Client: The target is a peptidase inhibitor family I36 protein from Actinomadura: MTVIMAATMGAALPPGAPSVPSTSPSVPHENYGNVGDIPKCRPGHVCAAVAYDGKYHVFDFYRYGTYRLSNWRGRGALVNEQAGGAAARIYDRSGAETACVAAGTATAGADWNRAAKIKLTTVRC

The starting minibinder is: MTEVTFRHSGLDDDGDVASFRALILDDGRLRVELTTRDGRTVTNTSPFDPENLPLLVWMIYRHLVARARREAAAAQ

Computed backbone of the complex, before any changes:
Amino acid sequence: MTVIMAATMGAALPPGAPSVPSTSPSVPHENYGNVGDIPKCRPGHVCAAVAYDGKYHVFDFYRYGTYRLSNWRGRGALVNEQAGGAAARIYDRSGAETACVAAGTATAGADWNRAAKIKLTTVRC
Amino acid sequence: MTEVTFRHSGLDDDGDVASFRALILDDGRLRVELTTRDGRTVTNTSPFDPENLPLLVWMIYRHLVARARREAAAAQ
């Protein structure tokens, strides 16, 4: 009987079975083994990339709101293709804002080791 | 400053790109520069994790293509 539950990324995972990056609420996400297969972030969307288990997990955010991150590690990319003055904000576990990525901009330095949440908002950086 | 050369099968999909450079700056940040065939230059500079360099360069490249196209459209 495996202790890994497919719907739960809980604390009691088996040794040597690293947990898959996820969000709550869930957003579309695709995994790519070849970096060149990663598509352009769609207009109006925010795309965040996380390396995991030899693949690149690319999460696609569209609706304004707050998304809790689970098992995101490393430094990765966040691309904000939103319009106007919208922003993608990254918060750590203490609630401190660690980055604000303005609409029409991107970062290669998102610190997923610290990140607890991404917020899509209409409030400018 | 160290220039890093990247070659990906998808880099030449965008016919309006004339050149593309990735640079590691003396302060450790990654700068990606893209120049279009009509002479526009767009850049992005940010911290980065060296372990993920190909991913980061690729995603910034795709973003810079989109940004250059938006800026060209806005100039009309």
């Amino acid at each position: 009987m495996t202790v890994i539950m497919a719907a739960t990324m809980g604390a009691a995972l088996p040794p040597g079975a690293p947990s898959v990056p996820s969000t709550s609420p869930s957003v579309p996400h695709e995994n790519y083994g070849n970096v060149g297969d990663i598509p352009k972030c769609r207009p109006g969307h925010v795309c965040a990339a996380v390396a995991y288990d030899g693949k690149y997990h690319v999460f696609d955010f569209y609706r304004y709101g707050t998304y809790r991150l689970s098992n995101w590690r490393g430094r990765g990319a966040l691309v904000n293709e939103q319009a106007g003055g919208a922003a993608a904000r990254i918060y750590d576990r203490s609630g401190a804002e660690t980055a604000c990525v303005a609409a029409g901009t991107a970062t290669a330095g998102a610190d997923w080791n610290r990140a607890a949440k991404i917020k899509l908002t209409t409030v400018r950086c | 400053m160290t220039e890093v050369t990247f070659r990906h099968s998808g880099l030449d999909d965008d016919g309006d790109v004339a050149s593309f450079r990735a640079l590691i700056l003396d302060d450790g940040r990654l700068r990606v520069e893209l120049t279009t065939r009509d002479g526009r230059t767009v850049t992005n500079t940010s911290p980065f994790d060296p372990e993920n360099l190909p991913l980061l360069v690729w995603m910034i490249y795709r973003h810079l293509v989109a940004r250059a196209r938006r800026e060209a459209a806005a100039a009309q």

Consultant: Every structure and outcome here is a prediction, with no measurement behind it.

Client: Binder Pro54, in the helix, grazes target Val35. Does Pro54 to Glu weaken the hold?

Consultant: No, the predicted hold becomes firmer. Glu54 rests against target Val35, probably helped by its longer reach, and removing proline may also favor the helix. This becomes the working design.

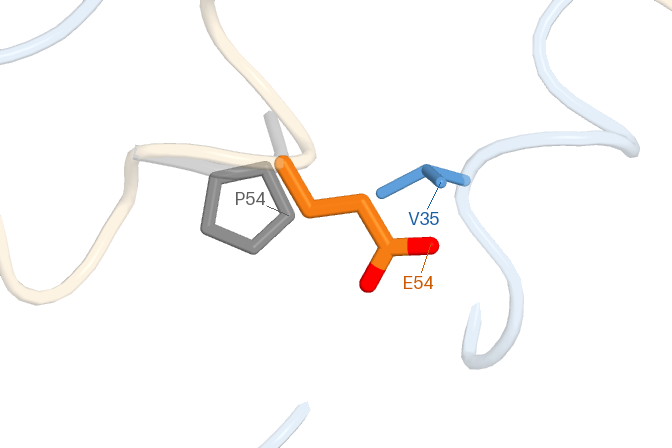
Pro54 to Glu beside target Val35, with the old side chain gray, the new one orange and the target blue. The close-ups each come from a single predicted structure, whose polar contacts are dashed; the text follows the consensus of the predictions, so the two can differ.

Client: Binder Asn44, on a strand, hydrogen-bonds to the backbone of target Ala106. Is it true that Asn44 to Val leaves binding unaffected?

Consultant: No, predicted binding rises. Valine only brushes that alanine, but binder Ser46 gains a hydrogen bond to the backbone of target Gly109. Valine's preference for strands may steady this edge. The change is kept.

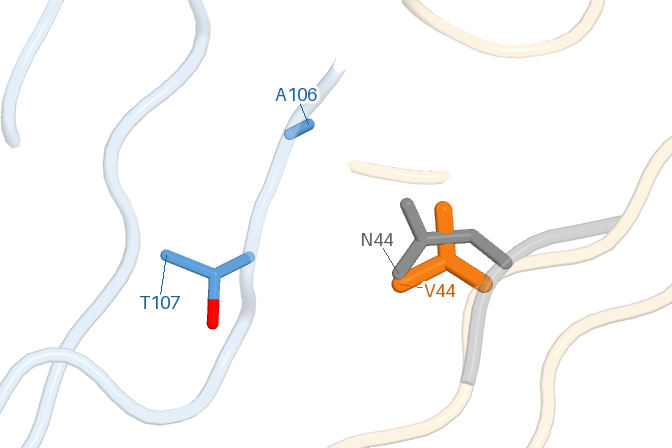
Asn44 to Val beside target Ala106 and Thr107.

Client: Consider Ile60 to Val, where the binder's helix meets target Ala108. Does it raise, lower or preserve binding?

Consultant: It lowers predicted binding sharply. Valine hardly reaches that alanine, so losing a single carbon probably leaves a gap. Isoleucine stays.

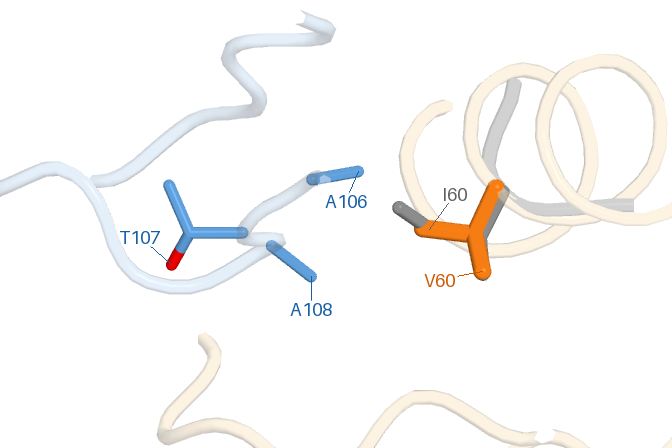
Ile60 to Val near target Ala106, Thr107 and Ala108.

Client: Binder Leu56, also helical, sits against target Gly76, Ala77 and Ala108. Does Leu56 to Trp loosen the hold?

Consultant: Yes, the modelled hold is much reduced. Tryptophan touches the same residues, so its contacts alone don't explain this; the large ring may fit awkwardly against such small residues. Leucine stays.

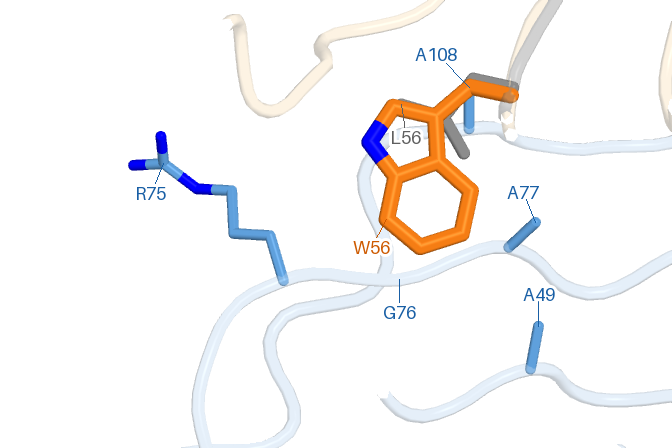
Leu56 to Trp near target Gly76, Ala77 and Ala108, with the old binder overlaid on the new pose.

Client: Binder Leu30, on a strand, only skims target Ala108. Would Leu30 to Val leave binding unaffected?

Consultant: No, predicted binding drops steeply, and no reliable bound arrangement emerges. So faint a contact hardly explains that; leucine may instead support the binder's fold. It stays.

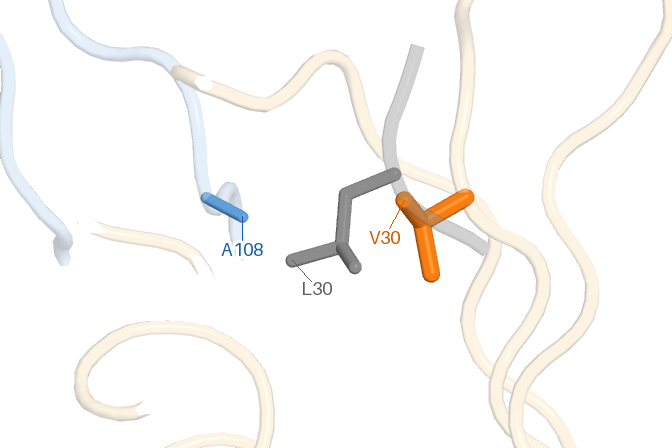
Leu30 to Val beside target Ala108.

Client: Consider Ile60 to Met with Arg70 to Ala. The isoleucine touches target Ala108, while the helical arginine forms a salt bridge with target Glu81 and a hydrogen bond to target Gly104's backbone. Which way does binding move?

Consultant: Far down, in the prediction, with the binder's placement uncertain. A more flexible side chain at 60 or the lost charge pairing could be responsible. Neither change is kept.

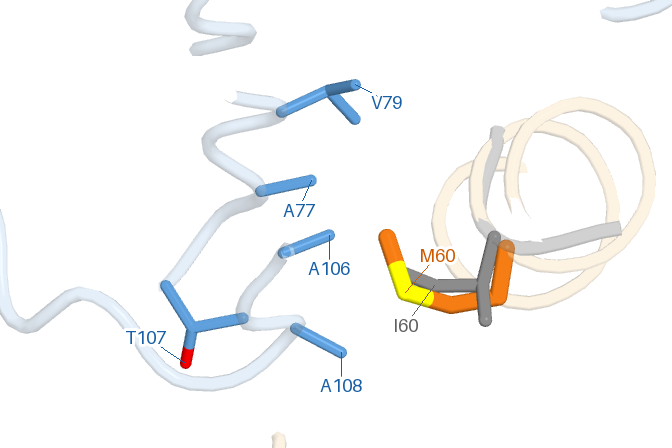
Ile60 to Met near target Ala77, Val79 and Ala108.

Client: Binder Arg67, in the helix, also hydrogen-bonds to target Gly104's backbone. Does Arg67 to Leu reduce the hold?

Consultant: Yes, the computed hold is far weaker. Leucine just grazes that glycine and its side chain cannot donate a hydrogen bond, a loss that new bonds from binder Ser46 and His63 apparently cannot offset. Arginine stays.

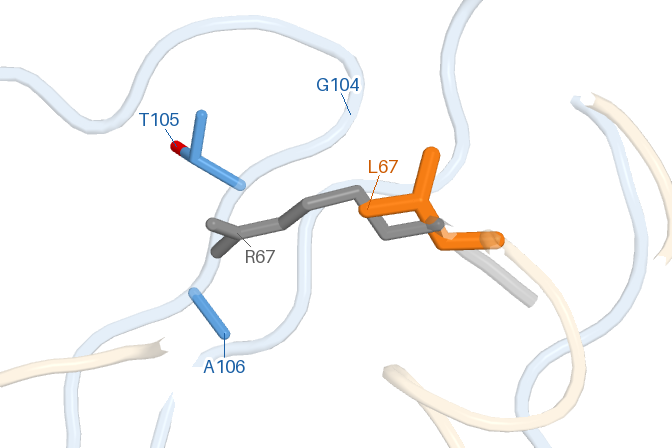
Arg67 to Leu beside target Gly104, Thr105 and Ala106.

Client: Is binding unaffected by Arg70 to Tyr, which replaces the partner of target Glu81 and Gly104?

Consultant: No, predicted binding falls heavily, with no dependable structure for the complex. Neutral tyrosine cannot form the salt bridge, which is the likely cost. Arginine stays.

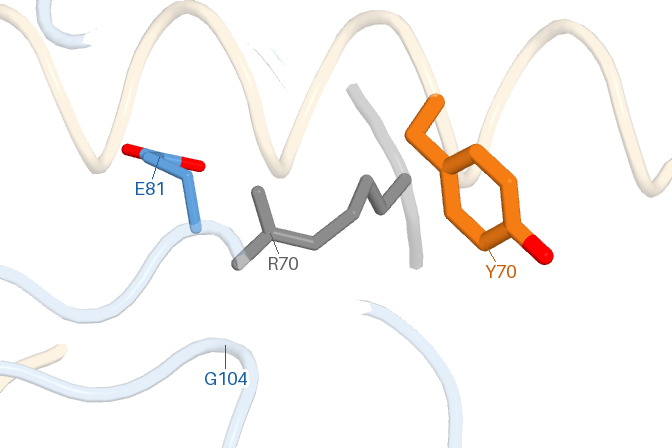
Arg70 to Tyr beside target Glu81 and Gly104.

Client: Consider Arg67 to Asn, again at the contact with target Gly104. Does it raise, lower or preserve binding?

Consultant: It greatly lowers expected binding and leaves the pose unresolved. Asparagine can donate hydrogen bonds, so arginine's reach or charge probably matters too. The working design stands.

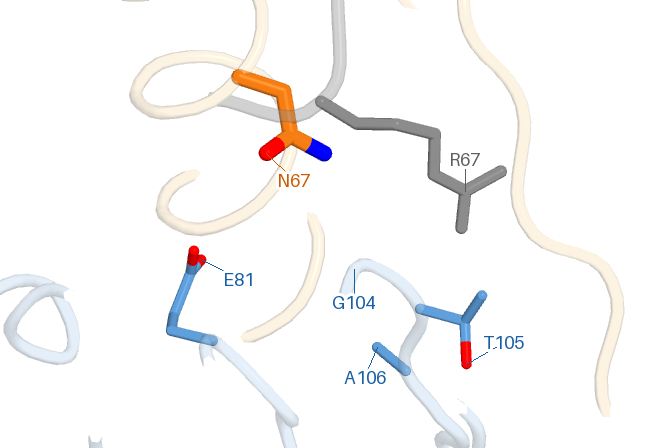
Arg67 to Asn near target Glu81 and Gly104.

Client: Binder His63, in the helix, lies against target Val79, Gly104, Thr105 and Ala106 and hydrogen-bonds to target Glu81. Does His63 to Met, together with Leu30 to Val near target Ala108, weaken the hold?

Consultant: Yes, the predicted hold is far weaker, with no trustworthy pose. Methionine lacks histidine's polar ring, but Leu30 to Val is already damaging alone, so histidine's share is unclear. Neither is kept.

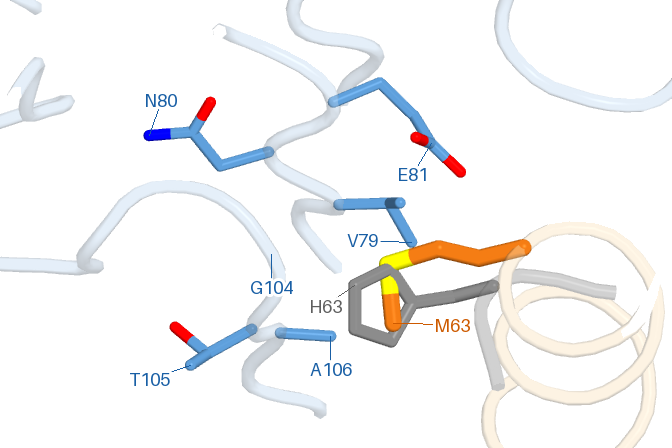
His63 to Met near target Val79, Glu81 and Thr105.

Client: Binder Pro47, in a loop, touches target Arg75, and its backbone hydrogen-bonds to that of target Gly109. Is it true that Pro47 to Val makes no difference?

Consultant: No, modelled binding drops sharply, and the new contacts are uncertain. Proline's rigidity may hold the loop in shape for that backbone pairing. It stays.

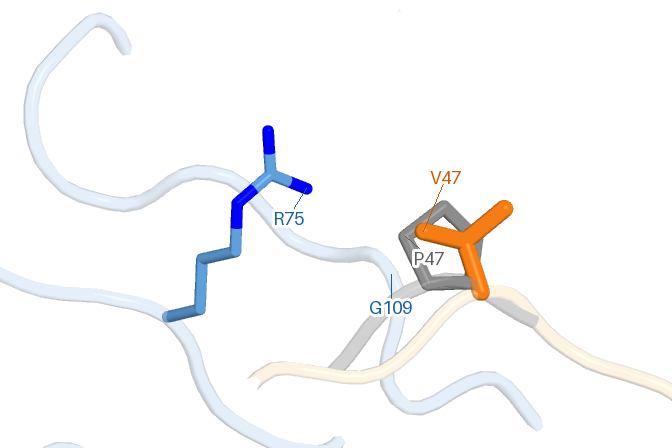
Pro47 to Val beside target Arg75 and Gly109.

Client: Take Ile60 to Tyr, at the contact with target Ala108. Does binding rise, fall or hold?

Consultant: It falls a long way in the prediction, without a settled pose. Tyrosine is probably too bulky where valine is too short, suggesting a closely fitted space. Isoleucine stays.

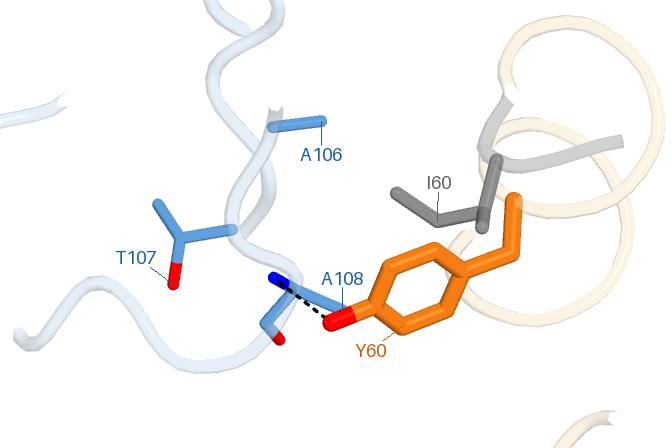
Ile60 to Tyr near target Ala106, Thr107 and Ala108.

Client: Does Leu56 to Ile, facing target Gly76, Ala77 and Ala108, reduce the hold?

Consultant: Yes, the predicted hold is reduced, though less than with tryptophan. Isoleucine keeps only the contact with target Ala108. It matches leucine in size but branches nearer the backbone, so shape seems to matter. Leucine stays.

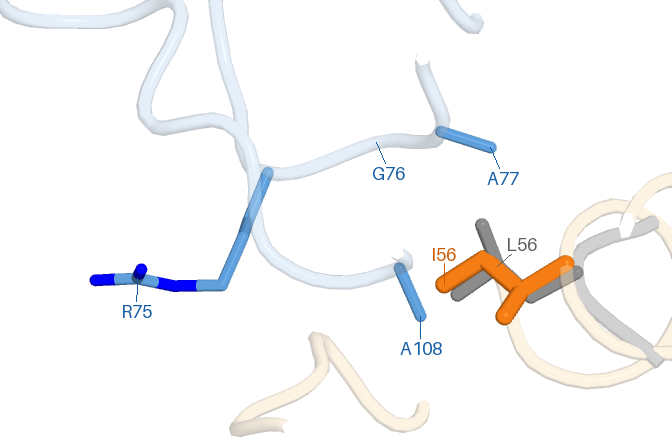
Leu56 to Ile beside target Gly76, Ala77 and Ala108.

Client: In the binder's helix, Met59 touches target Ala49 and Arg67 bonds to target Gly104. Would Met59 to Phe with Arg67 to Asn leave binding unaffected?

Consultant: No, computed binding drops steeply, and the binder has no clear placement. The rigid ring may crowd the site, but Arg67 to Asn could account for the loss alone. Neither is kept.

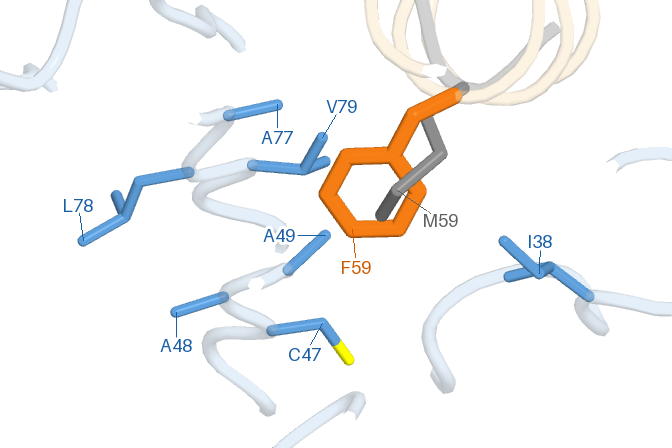
Met59 to Phe near target Ala49, Ala77 and Val79.

Client: Consider Leu55 to Val with Trp58 to Leu, both helical. The old leucine touches target Ala49 and Tyr56. The tryptophan lies against target Val35 and Gly36 and hydrogen-bonds to the backbone at target Val35 and Ile38. Does the pair raise, lower or preserve binding?

Consultant: It raises predicted binding. Val55 meets target Ile38 and Tyr56, and Leu58 still touches target Val35. Tryptophan's hydrogen bonds disappear, as do some elsewhere, so the contacts don't readily explain the gain. Smaller nonpolar side chains may seat the helix better, though neither change can be credited alone. Both enter the working design.

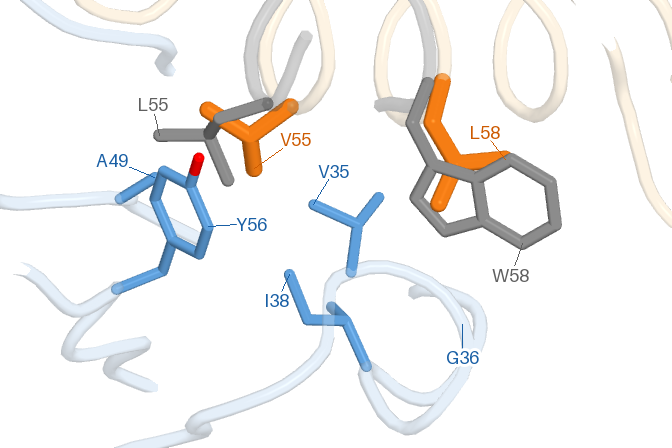
Leu55 to Val and Trp58 to Leu near target Val35, Ile38 and Tyr56.

Client: Does Val55 to Phe with Leu58 to Ile weaken the hold on that patch of target Val35, Ile38 and Tyr56?

Consultant: Yes, the predicted hold is much weaker. Phe55 touches that whole patch and Ile58 keeps target Val35, but broader contact need not mean better fit. The ring's bulk or isoleucine's lower helix preference may be at fault. Neither is kept.

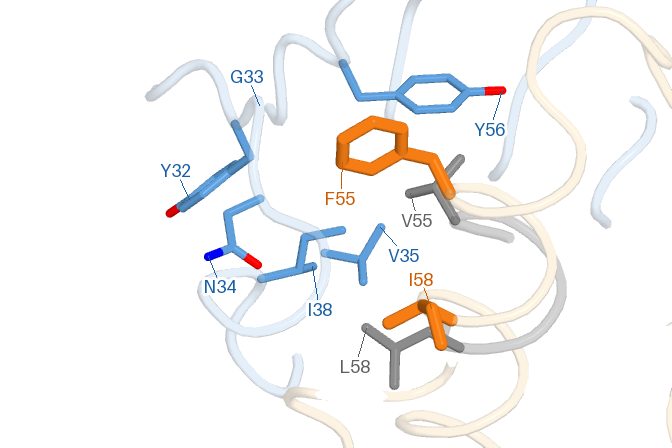
Val55 to Phe and Leu58 to Ile near target Val35, Ile38 and Tyr56.

Client: Binder Thr41, on a strand, makes no lasting target contact, while Val55 touches target Ile38 and Tyr56. Is binding unaffected by Thr41 to Arg with Val55 to Leu?

Consultant: No, expected binding drops. Arg41 finds no steady target partner either, and Leu55 keeps target Tyr56 but loses target Ile38. That hints that valine fits better, although arginine could act indirectly. This variant is set aside.

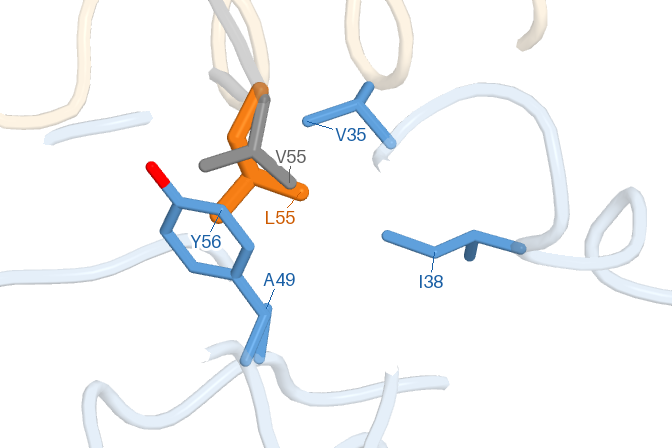
Val55 to Leu near target Ile38, Ala49 and Tyr56.

Client: Consider Leu30 to Ser with Leu56 to Trp. The first leucine skims target Ala108, and the second covers target Gly76, Ala77 and Ala108. Does binding rise, fall or hold?

Consultant: Predicted binding falls sharply, with no reliable complex. Tryptophan is already unfavorable alone in an earlier variant, and small, polar serine may loosen the binder's fold. Neither is kept.

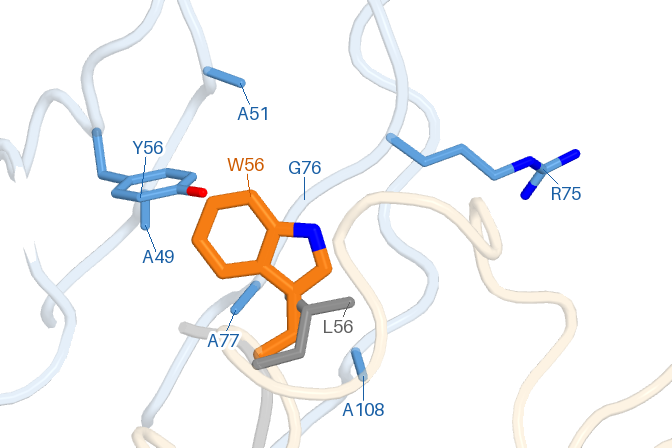
Leu56 to Trp near target Gly76, Ala77 and Ala108.

Client: Which design comes out best?

Consultant: The one combining Asn44 to Val, Pro54 to Glu, Leu55 to Val and Trp58 to Leu, which is predicted to bind far better than the start: MTEVTFRHSGLDDDGDVASFRALILDDGRLRVELTTRDGRTVTVTSPFDPENLEVLVLMIYRHLVARARREAAAAQ

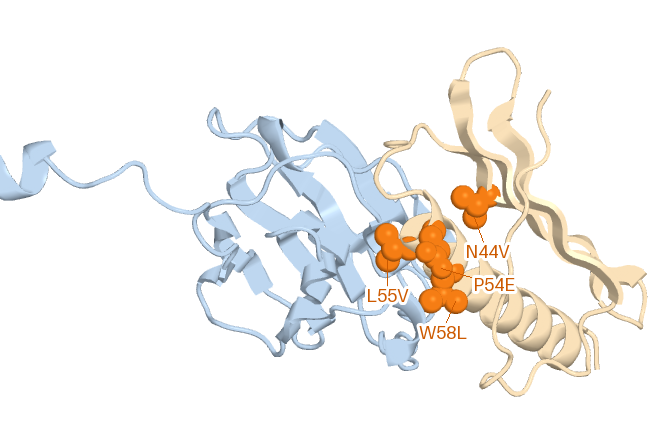
The final complex, with the target pale blue, the binder pale orange and side chains that differ from the start as orange spheres.

Client: What does this target want from a binder?

Consultant: The predictions favor a helix with closely fitted nonpolar side chains: Leu56 against target Gly76, Ala77 and Ala108, Ile60 against target Ala106 and Thr107, and Met59 against target Ala49, Ala77 and Val79. Glu54 and the modestly sized Val55 and Leu58 together cover target Val35, Ile38 and Tyr56.

Further along, they favor polar and positive groups: His63 and Arg70 for target Glu81, and the long Arg62 and Arg67 for the backbones of target Ile38 and Gly104. Outside the helix, binder Asp12 pairs with target Lys40, while binder Ser46 and Pro47 bond to the backbone at target Ala108 and Gly109. Binder Val44 and Leu30 probably provide structural support.

The predictions argue against aromatic rings at binder positions 56 and 60, and possibly 55 and 59. They also disfavor shortening Leu30 or Ile60, altering the branching of Leu56, and replacing Pro47, Arg67 or Arg70.